# A nanobody against the strand edge and helices of a FeoA domain

A β-strand edge offers a binder backbone hydrogen bonds, but water satisfies those groups too, so the surrounding side chains have to make the exchange worthwhile. That was the problem posed by this site on a FeoA domain protein from the Terrabacteria group, where a strand lay beside helices and a loop in a patchwork of apolar and charged residues.

The target sequence: MPLSMVSEGSEVEVARITGKTETRKHLENLGFVQGAKVKVLSEVNGDLIVVVKGVRVAIGKDMANKIMI

The starting nanobody: QVQLVESGGGLVQAGGSLRLSCAVSGRNFNNYPVGWFRQAPGKEREFVATINGVFGSTLYADSVKGRFTISRDTAKNMVFLQMNSLKIEDTALYYCAVSDTIYLRLPRRPENYDYWGQGTQVTVSS

Computed backbone of the complex, before any changes:
Amino acid sequence: MPLSMVSEGSEVEVARITGKTETRKHLENLGFVQGAKVKVLSEVNGDLIVVVKGVRVAIGKDMANKIMI
Amino acid sequence: QVQLVESGGGLVQAGGSLRLSCAVSGRNFNNYPVGWFRQAPGKEREFVATINGVFGSTLYADSVKGRFTISRDTAKNMVFLQMNSLKIEDTALYYCAVSDTIYLRLPRRPENYDYWGQGTQVTVSS
């Protein structure tokens, strides 16, 4: 299921990244790789606020749909 | 400790140009969005421009689109605002701000930003 459907307060594990190669590389460089833990903190103004590799990242729905759990 | 220092403000005639600089120190913010905001006397702080740290894309307020250009030099940890065709309405205290959150979109609300400079005054005269 895509990350955009994960509830606040959940911790999940990345299965894969979809989409174009350039976008996947950017997400992977931020730490969104297979097996990475992602903690969903909240949703604010259409951004999903998560923690990955100790860094807070705000992800819009379109980009969160490319991160598969 | 994070510090932001704006420079480049001053007095300029309408139709003129200024280039603002923002020096960011204390941490590397290469992947973080940096924005410019402004506040005129008696008004609320308003969004001017932002540059995304991940994709390098930009967003401008409608009132400055086509006249202002935001850019960054990540090697020097600096952000710039080139302001052309200045109008009297552009008179304000200009702030740079950086977020402590990596945004994959373009954050334009003051609440999206965690560190702020003291501002540099831009005054446009006729």

Residues are numbered sequentially along each chain, without an antibody numbering scheme. All structures and changes in binding described here were computed, and none was measured.

In the starting model, the nanobody's CDR3 ran along the target strand and made backbone hydrogen bonds with its Arg56 and Ala58, while CDR2 leaned on the target's helical residues His26 and Met63. Each candidate carried one edit, chosen by a script and applied to the best design so far, the incumbent.

## The paired strand and its CDR1 neighbour

The first candidate carried Leu104→Ser in CDR3. The leucine had rested against target Val57, Ile59 and Met63, with its backbone hydrogen-bonded to that of Ala58. The edit was predicted to diminish binding severely, and the model could no longer place the nanobody reliably. Serine has the same backbone groups, so the pairing probably depended on an apolar side chain filling the space between strand and helix.

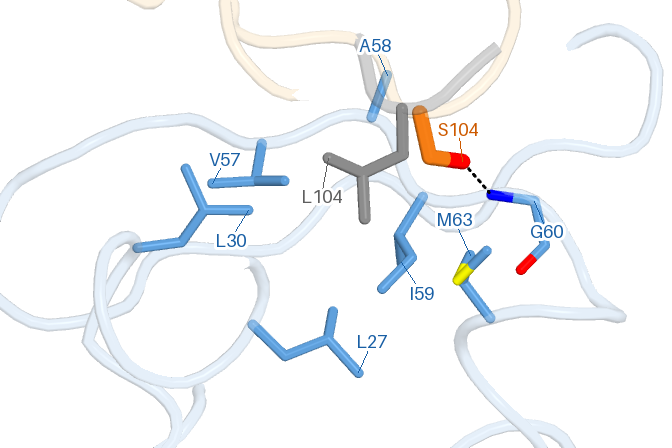
Leu104→Ser, with the old side chain in gray, the new one in orange and target residues, including Val57, Ala58, Ile59 and Met63, in blue. These views use one predicted model apiece and draw its polar contacts as dashes; a bond that most other predictions lack is treated as absent in the text.

Ile102→Val shortened a CDR3 residue that touched target Leu30, Val55 and Val57 and paired with the backbone of Arg56 and Ala58. Predicted binding was essentially unchanged, and the incumbent stayed. Valine kept the backbone bonds and the contacts with Leu30 and Val57, giving up only Val55, which suggested that this contact mattered little.

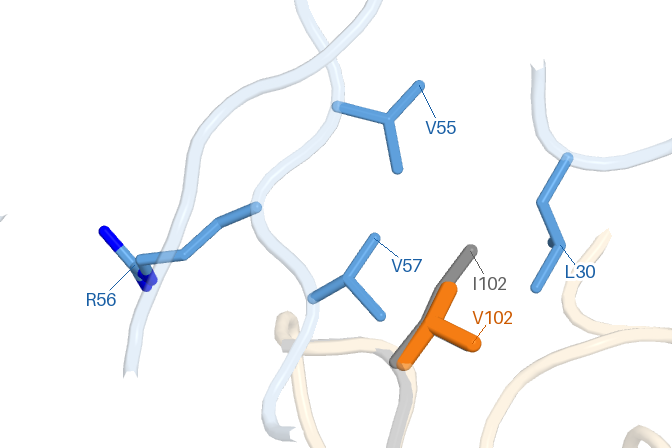
Ile102→Val beside target Leu30, Val55, Arg56 and Val57.

In CDR1, Tyr32→Asn replaced a ring that only grazed target Val55. By the model, this candidate was far less likely to bind. The asparagine made no consistent contact with the target, and binder Arg105 lost its hydrogen bond to the backbone of target Gly46. So faint an original contact hardly explained the result; the tyrosine may have supported CDR3 from within the nanobody.

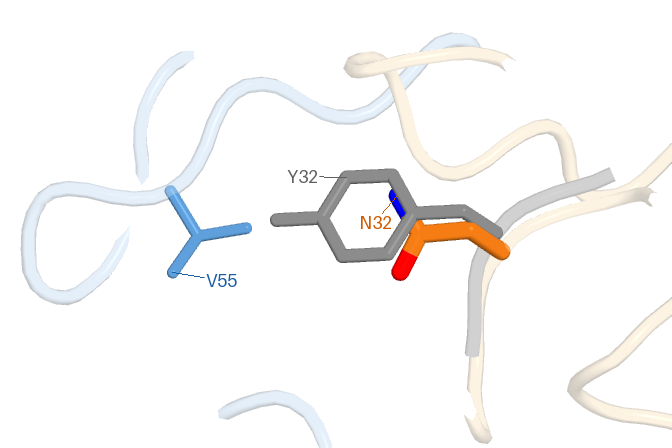
Tyr32→Asn with target Val55.

## The helical face and the polar margins

Phe55→Leu altered the CDR2 residue that lay against target His26 and Met63. A large loss of binding was predicted, and no trustworthy arrangement of the complex emerged. Leucine is also apolar, so the site seemed to need something more, perhaps the reach and flat face of a ring.

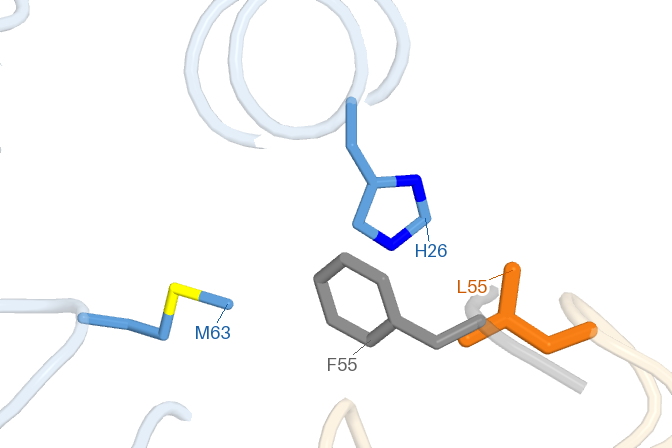
Phe55→Leu with target His26 and Met63.

The next edit, Arg109→Gln, fell farther along CDR3, where the arginine touched Asn45 in a target loop. It was predicted to impair binding greatly. With the docking uncertain, there were no new contacts to interpret, although the arginine's length or charge may have mattered.

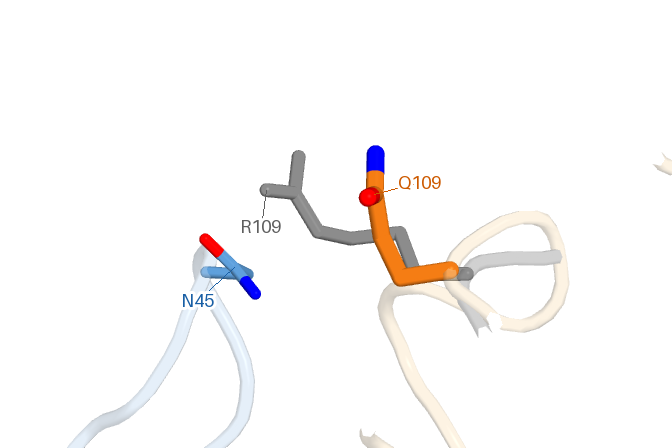
Arg109→Gln, laid onto the earlier design's pose, near target Asn45.

Thr101→Asp changed a CDR3 residue that hydrogen-bonded to target Arg56 and lay across Arg56, Val57 and Ala58. The model rated this candidate much less likely to bind and found no dependable position for it. An acid near an arginine can form a salt bridge, but a carboxylate pressed against this strand would probably have shed water at considerable cost.

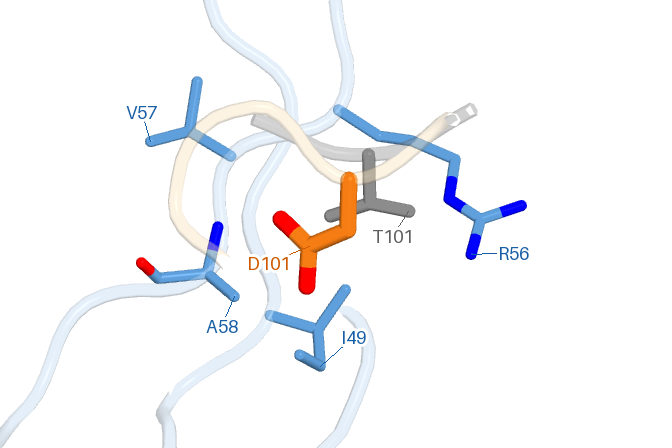
Thr101→Asp, laid onto the earlier design's pose, with target Ile49, Arg56, Val57 and Ala58.

Back in CDR2, Val54→Phe enlarged a side chain that sat against target His26. Predicted binding diminished sharply, and the geometry of the complex became unclear. The ring was plausibly too bulky for the space beside the helix.

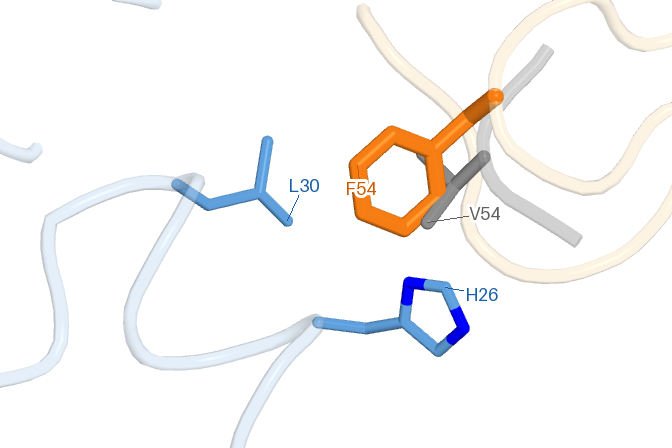
Val54→Phe beside target His26 and Leu30.

Arg105→Gly removed a CDR3 side chain altogether. The arginine had formed a salt bridge with target Asp47, hydrogen-bonded to the backbone of Asn45 and Gly46, and touched Gly60. The edit was predicted to improve binding, and this candidate replaced the starting design as the incumbent. Glycine made no lasting contact with the target, so the contacts did not explain the gain. The arginine's bonds may not have repaid the cost of ordering and desolvating it, or glycine may have let the loop relax.

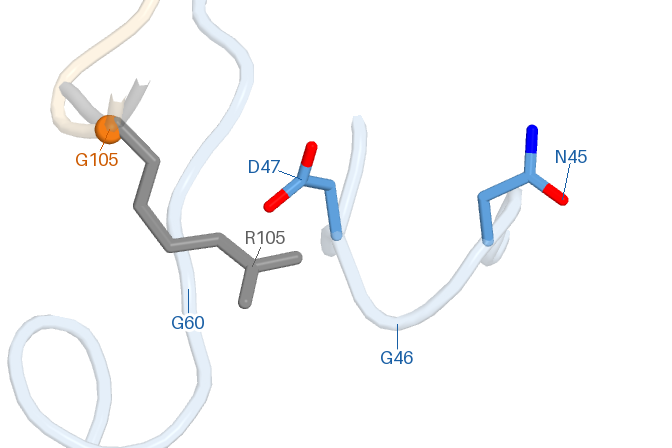
Arg105→Gly with target Asn45, Gly46, Asp47 and Gly60.

## Between strand and helices

With Gly105 now carried forward, Tyr103→Glu replaced a CDR3 ring that covered target Ala58. The resulting candidate was far less likely to bind, by the model, which could not settle on a placement. A charged carboxylate was presumably a poor cover for alanine's methyl group, and nearby target Asp47 may have repelled it.

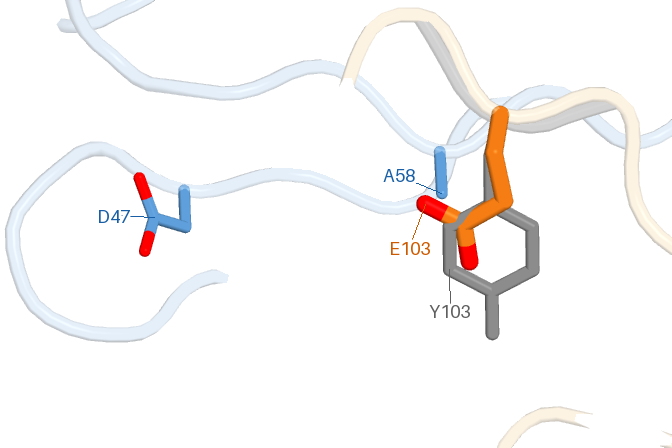
Tyr103→Glu near target Asp47 and Ala58.

Phe55→Ser put a small polar residue where the binder's ring met target His26 and Met63. This was predicted to impair binding severely. No reliable complex was obtained, consistent with serine leaving the helical surface uncovered.

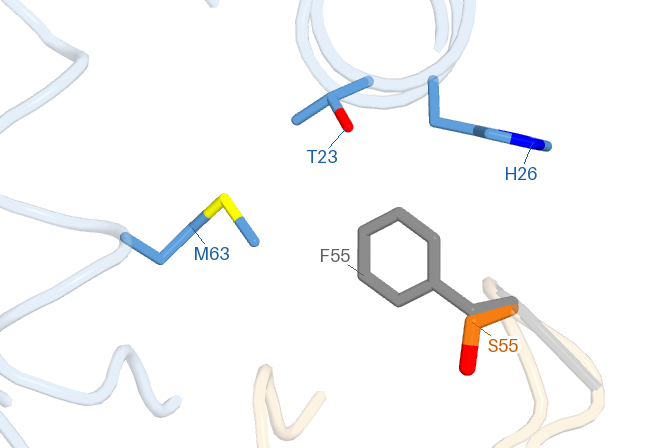
Phe55→Ser, laid onto the earlier design's pose, with target Thr23, His26 and Met63.

Leu104→Ile swapped the side chain touching target Val57, Ile59 and Met63 for its isomer. The prediction was for greatly diminished binding, with the nanobody's position left in doubt. Isoleucine is similarly hydrophobic but branches closer to the backbone. Together with the serine result, this suggested that the position needed leucine's shape as well as its apolar character.

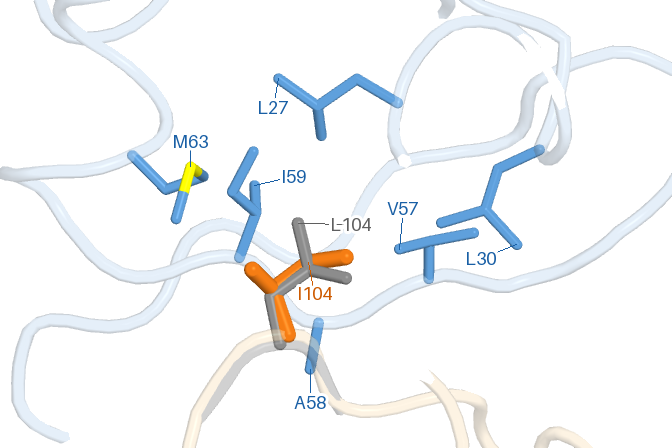
Leu104→Ile among target Leu27, Leu30, Val57, Ala58, Ile59 and Met63.

## CDR2 against the His26 helix

In the incumbent, binder Val54 touched both His26 and Leu30 of the target, and Val54→Ile lengthened it by one carbon. The edit was predicted to diminish binding. Isoleucine reached the same residues, so the extra carbon gained no new partner and may have crowded the helix.

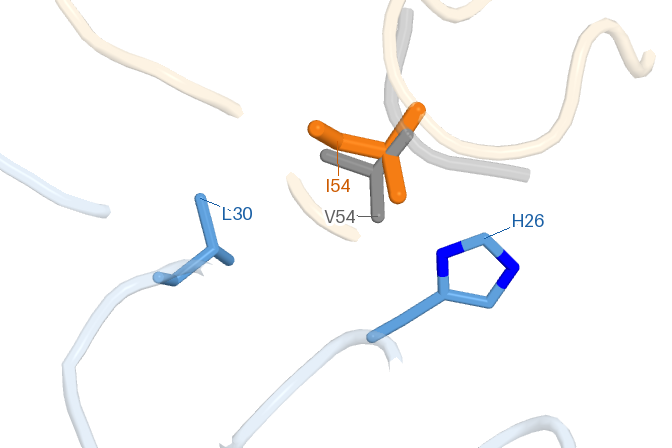
Val54→Ile against target His26 and Leu30.

Val54→Met offered those same target residues a longer, flexible side chain. By the model, binding became much less likely. Methionine still lay against His26 and Leu30, so the contacts alone gave no explanation, though a preference for a compact residue would fit the phenylalanine and isoleucine results too.

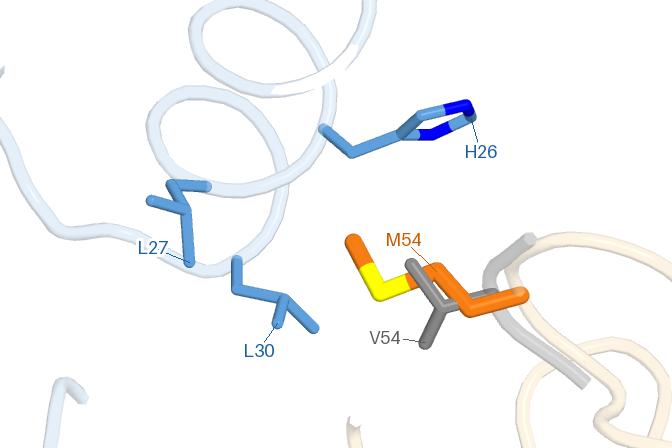
Val54→Met with target His26, Leu27 and Leu30.

With Val54→Gln, an amide took the valine's place against target His26 and Leu30. Binding was predicted to be heavily impaired, and the model gave no convincing docking. Glutamine, like every other replacement tried here, was larger than valine, and its polarity probably added a penalty beside Leu30.

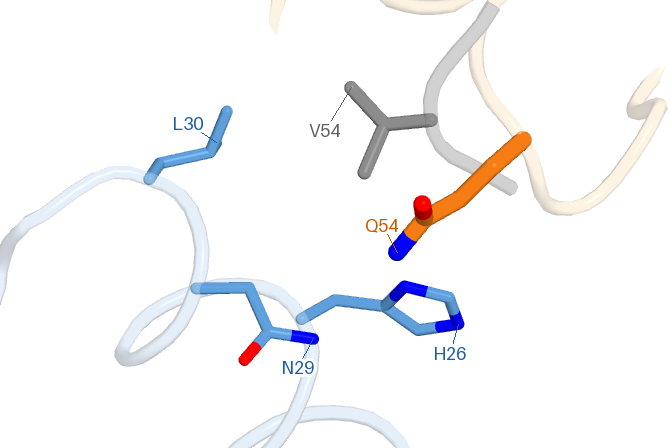
Val54→Gln, laid onto the earlier design's pose, with target His26, Asn29 and Leu30.

## Around the rim and across the strand

Arg109→Ser shortened the CDR3 residue that reached target Asn45. The model judged this candidate less likely to bind than the incumbent. Serine had no stable contact with the target, which again pointed to the arginine's reach or charge. The penalty was milder than for glutamine, but the two edits were made on different incumbents.

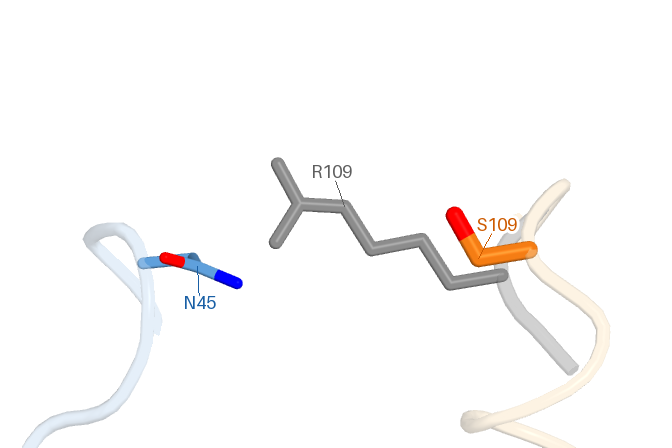
Arg109→Ser near target Asn45.

Phe55→Thr set a small branched residue in place of the ring contacting target His26 and Met63. A steep fall in binding was predicted. Threonine merely brushed His26, and the neighbouring contacts shifted: binder Val54 lost target Leu30, binder Ile102 and Leu104 both lost target Val57, and Leu104 picked up Leu30. The phenylalanine therefore seemed to help seat CDR3 as well as its own loop, a role that none of the smaller replacements filled.

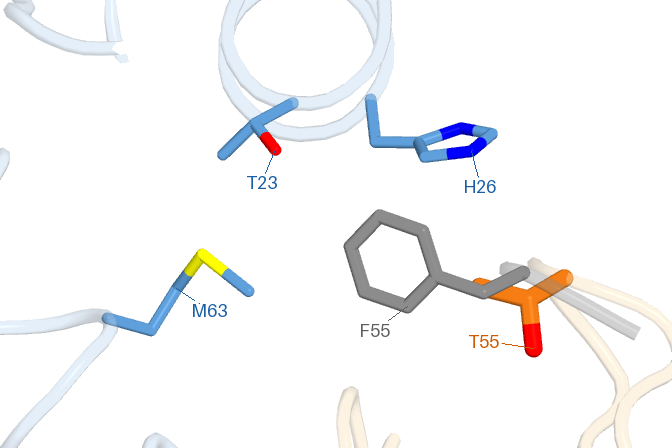
Phe55→Thr with target Thr23, His26 and Met63.

In CDR1, Asn31→Pro changed a residue in glancing contact with target Leu30. It was predicted to impair binding. Proline touched Leu30 just as lightly, so the cause may have lain in its constrained backbone or its missing amide hydrogen.

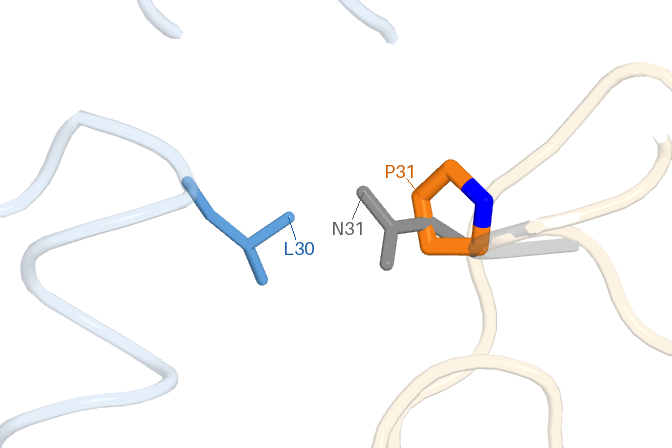
Asn31→Pro beside target Leu30.

Thr101→Ile gave an apolar side chain to the CDR3 position that hydrogen-bonded to target Arg56 and rested on Arg56, Val57 and Ala58. The edit was predicted to boost binding, and the candidate became the incumbent. Isoleucine kept the packing without the hydrogen bond, and neighbouring binder Asp100 gained a salt bridge with target Arg56. Given the aspartate result, position 101 appeared to suit a β-branched, uncharged residue, with the negative charge better supplied from next door. How much of the gain came from packing and how much from the salt bridge could not be separated.

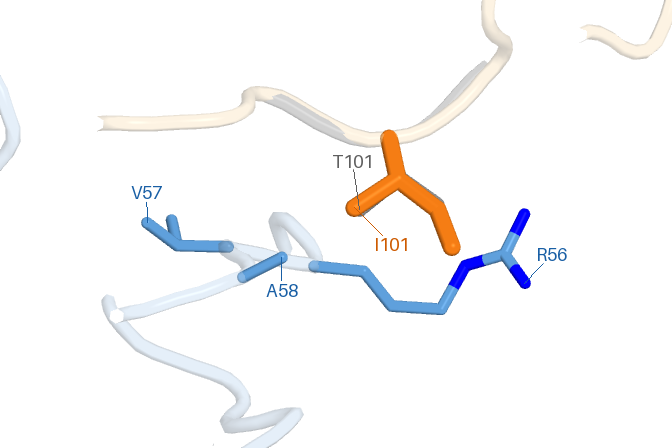
Thr101→Ile against target Arg56, Val57 and Ala58.

## The whole interface

The best design overall carried Arg105→Gly and Thr101→Ile. By the model, it was far more likely to bind than the starting nanobody, and its interface was predicted with confidence.

Its sequence: QVQLVESGGGLVQAGGSLRLSCAVSGRNFNNYPVGWFRQAPGKEREFVATINGVFGSTLYADSVKGRFTISRDTAKNMVFLQMNSLKIEDTALYYCAVSDIIYLGLPRRPENYDYWGQGTQVTVSS

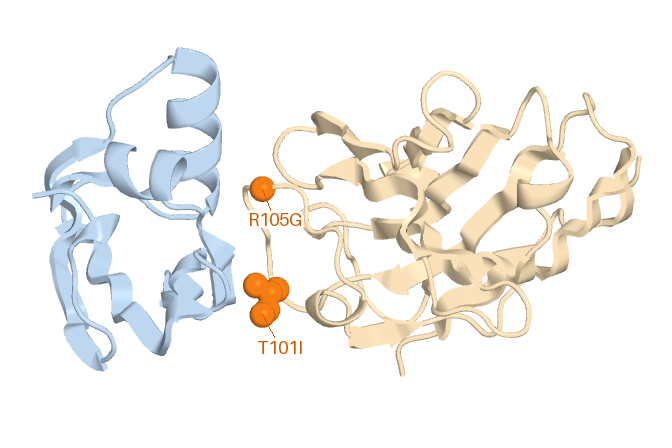
The final complex, with the target in pale blue, the binder in pale orange and the edited positions, Ile101 and Gly105, as orange spheres.

The predictions favored a CDR3 that paired with the target backbone at Arg56 and Ala58 and surrounded those bonds with apolar side chains. On the binder, that meant isoleucine at 101, isoleucine or valine at 102, tyrosine at 103, and leucine at 104 against target Val57, Ile59 and Met63. On the helical face, they favored a compact valine at binder position 54 against target His26 and Leu30, and a phenylalanine at 55 spanning target Thr23, His26 and Met63.

At the margins, the preferred design paired binder Asp100 with target Arg56 and hydrogen-bonded binder Arg109 to target Asn45. It kept Asn31 and Tyr32 in CDR1 and had glycine at 105, despite the polar contacts arginine had made there. The binder changes to avoid, as far as the predictions went, were acids at 101 or 103, larger residues at 54, smaller nonaromatic residues at 55, shorter neutral ones at 109, and a polar or β-branched replacement for Leu104.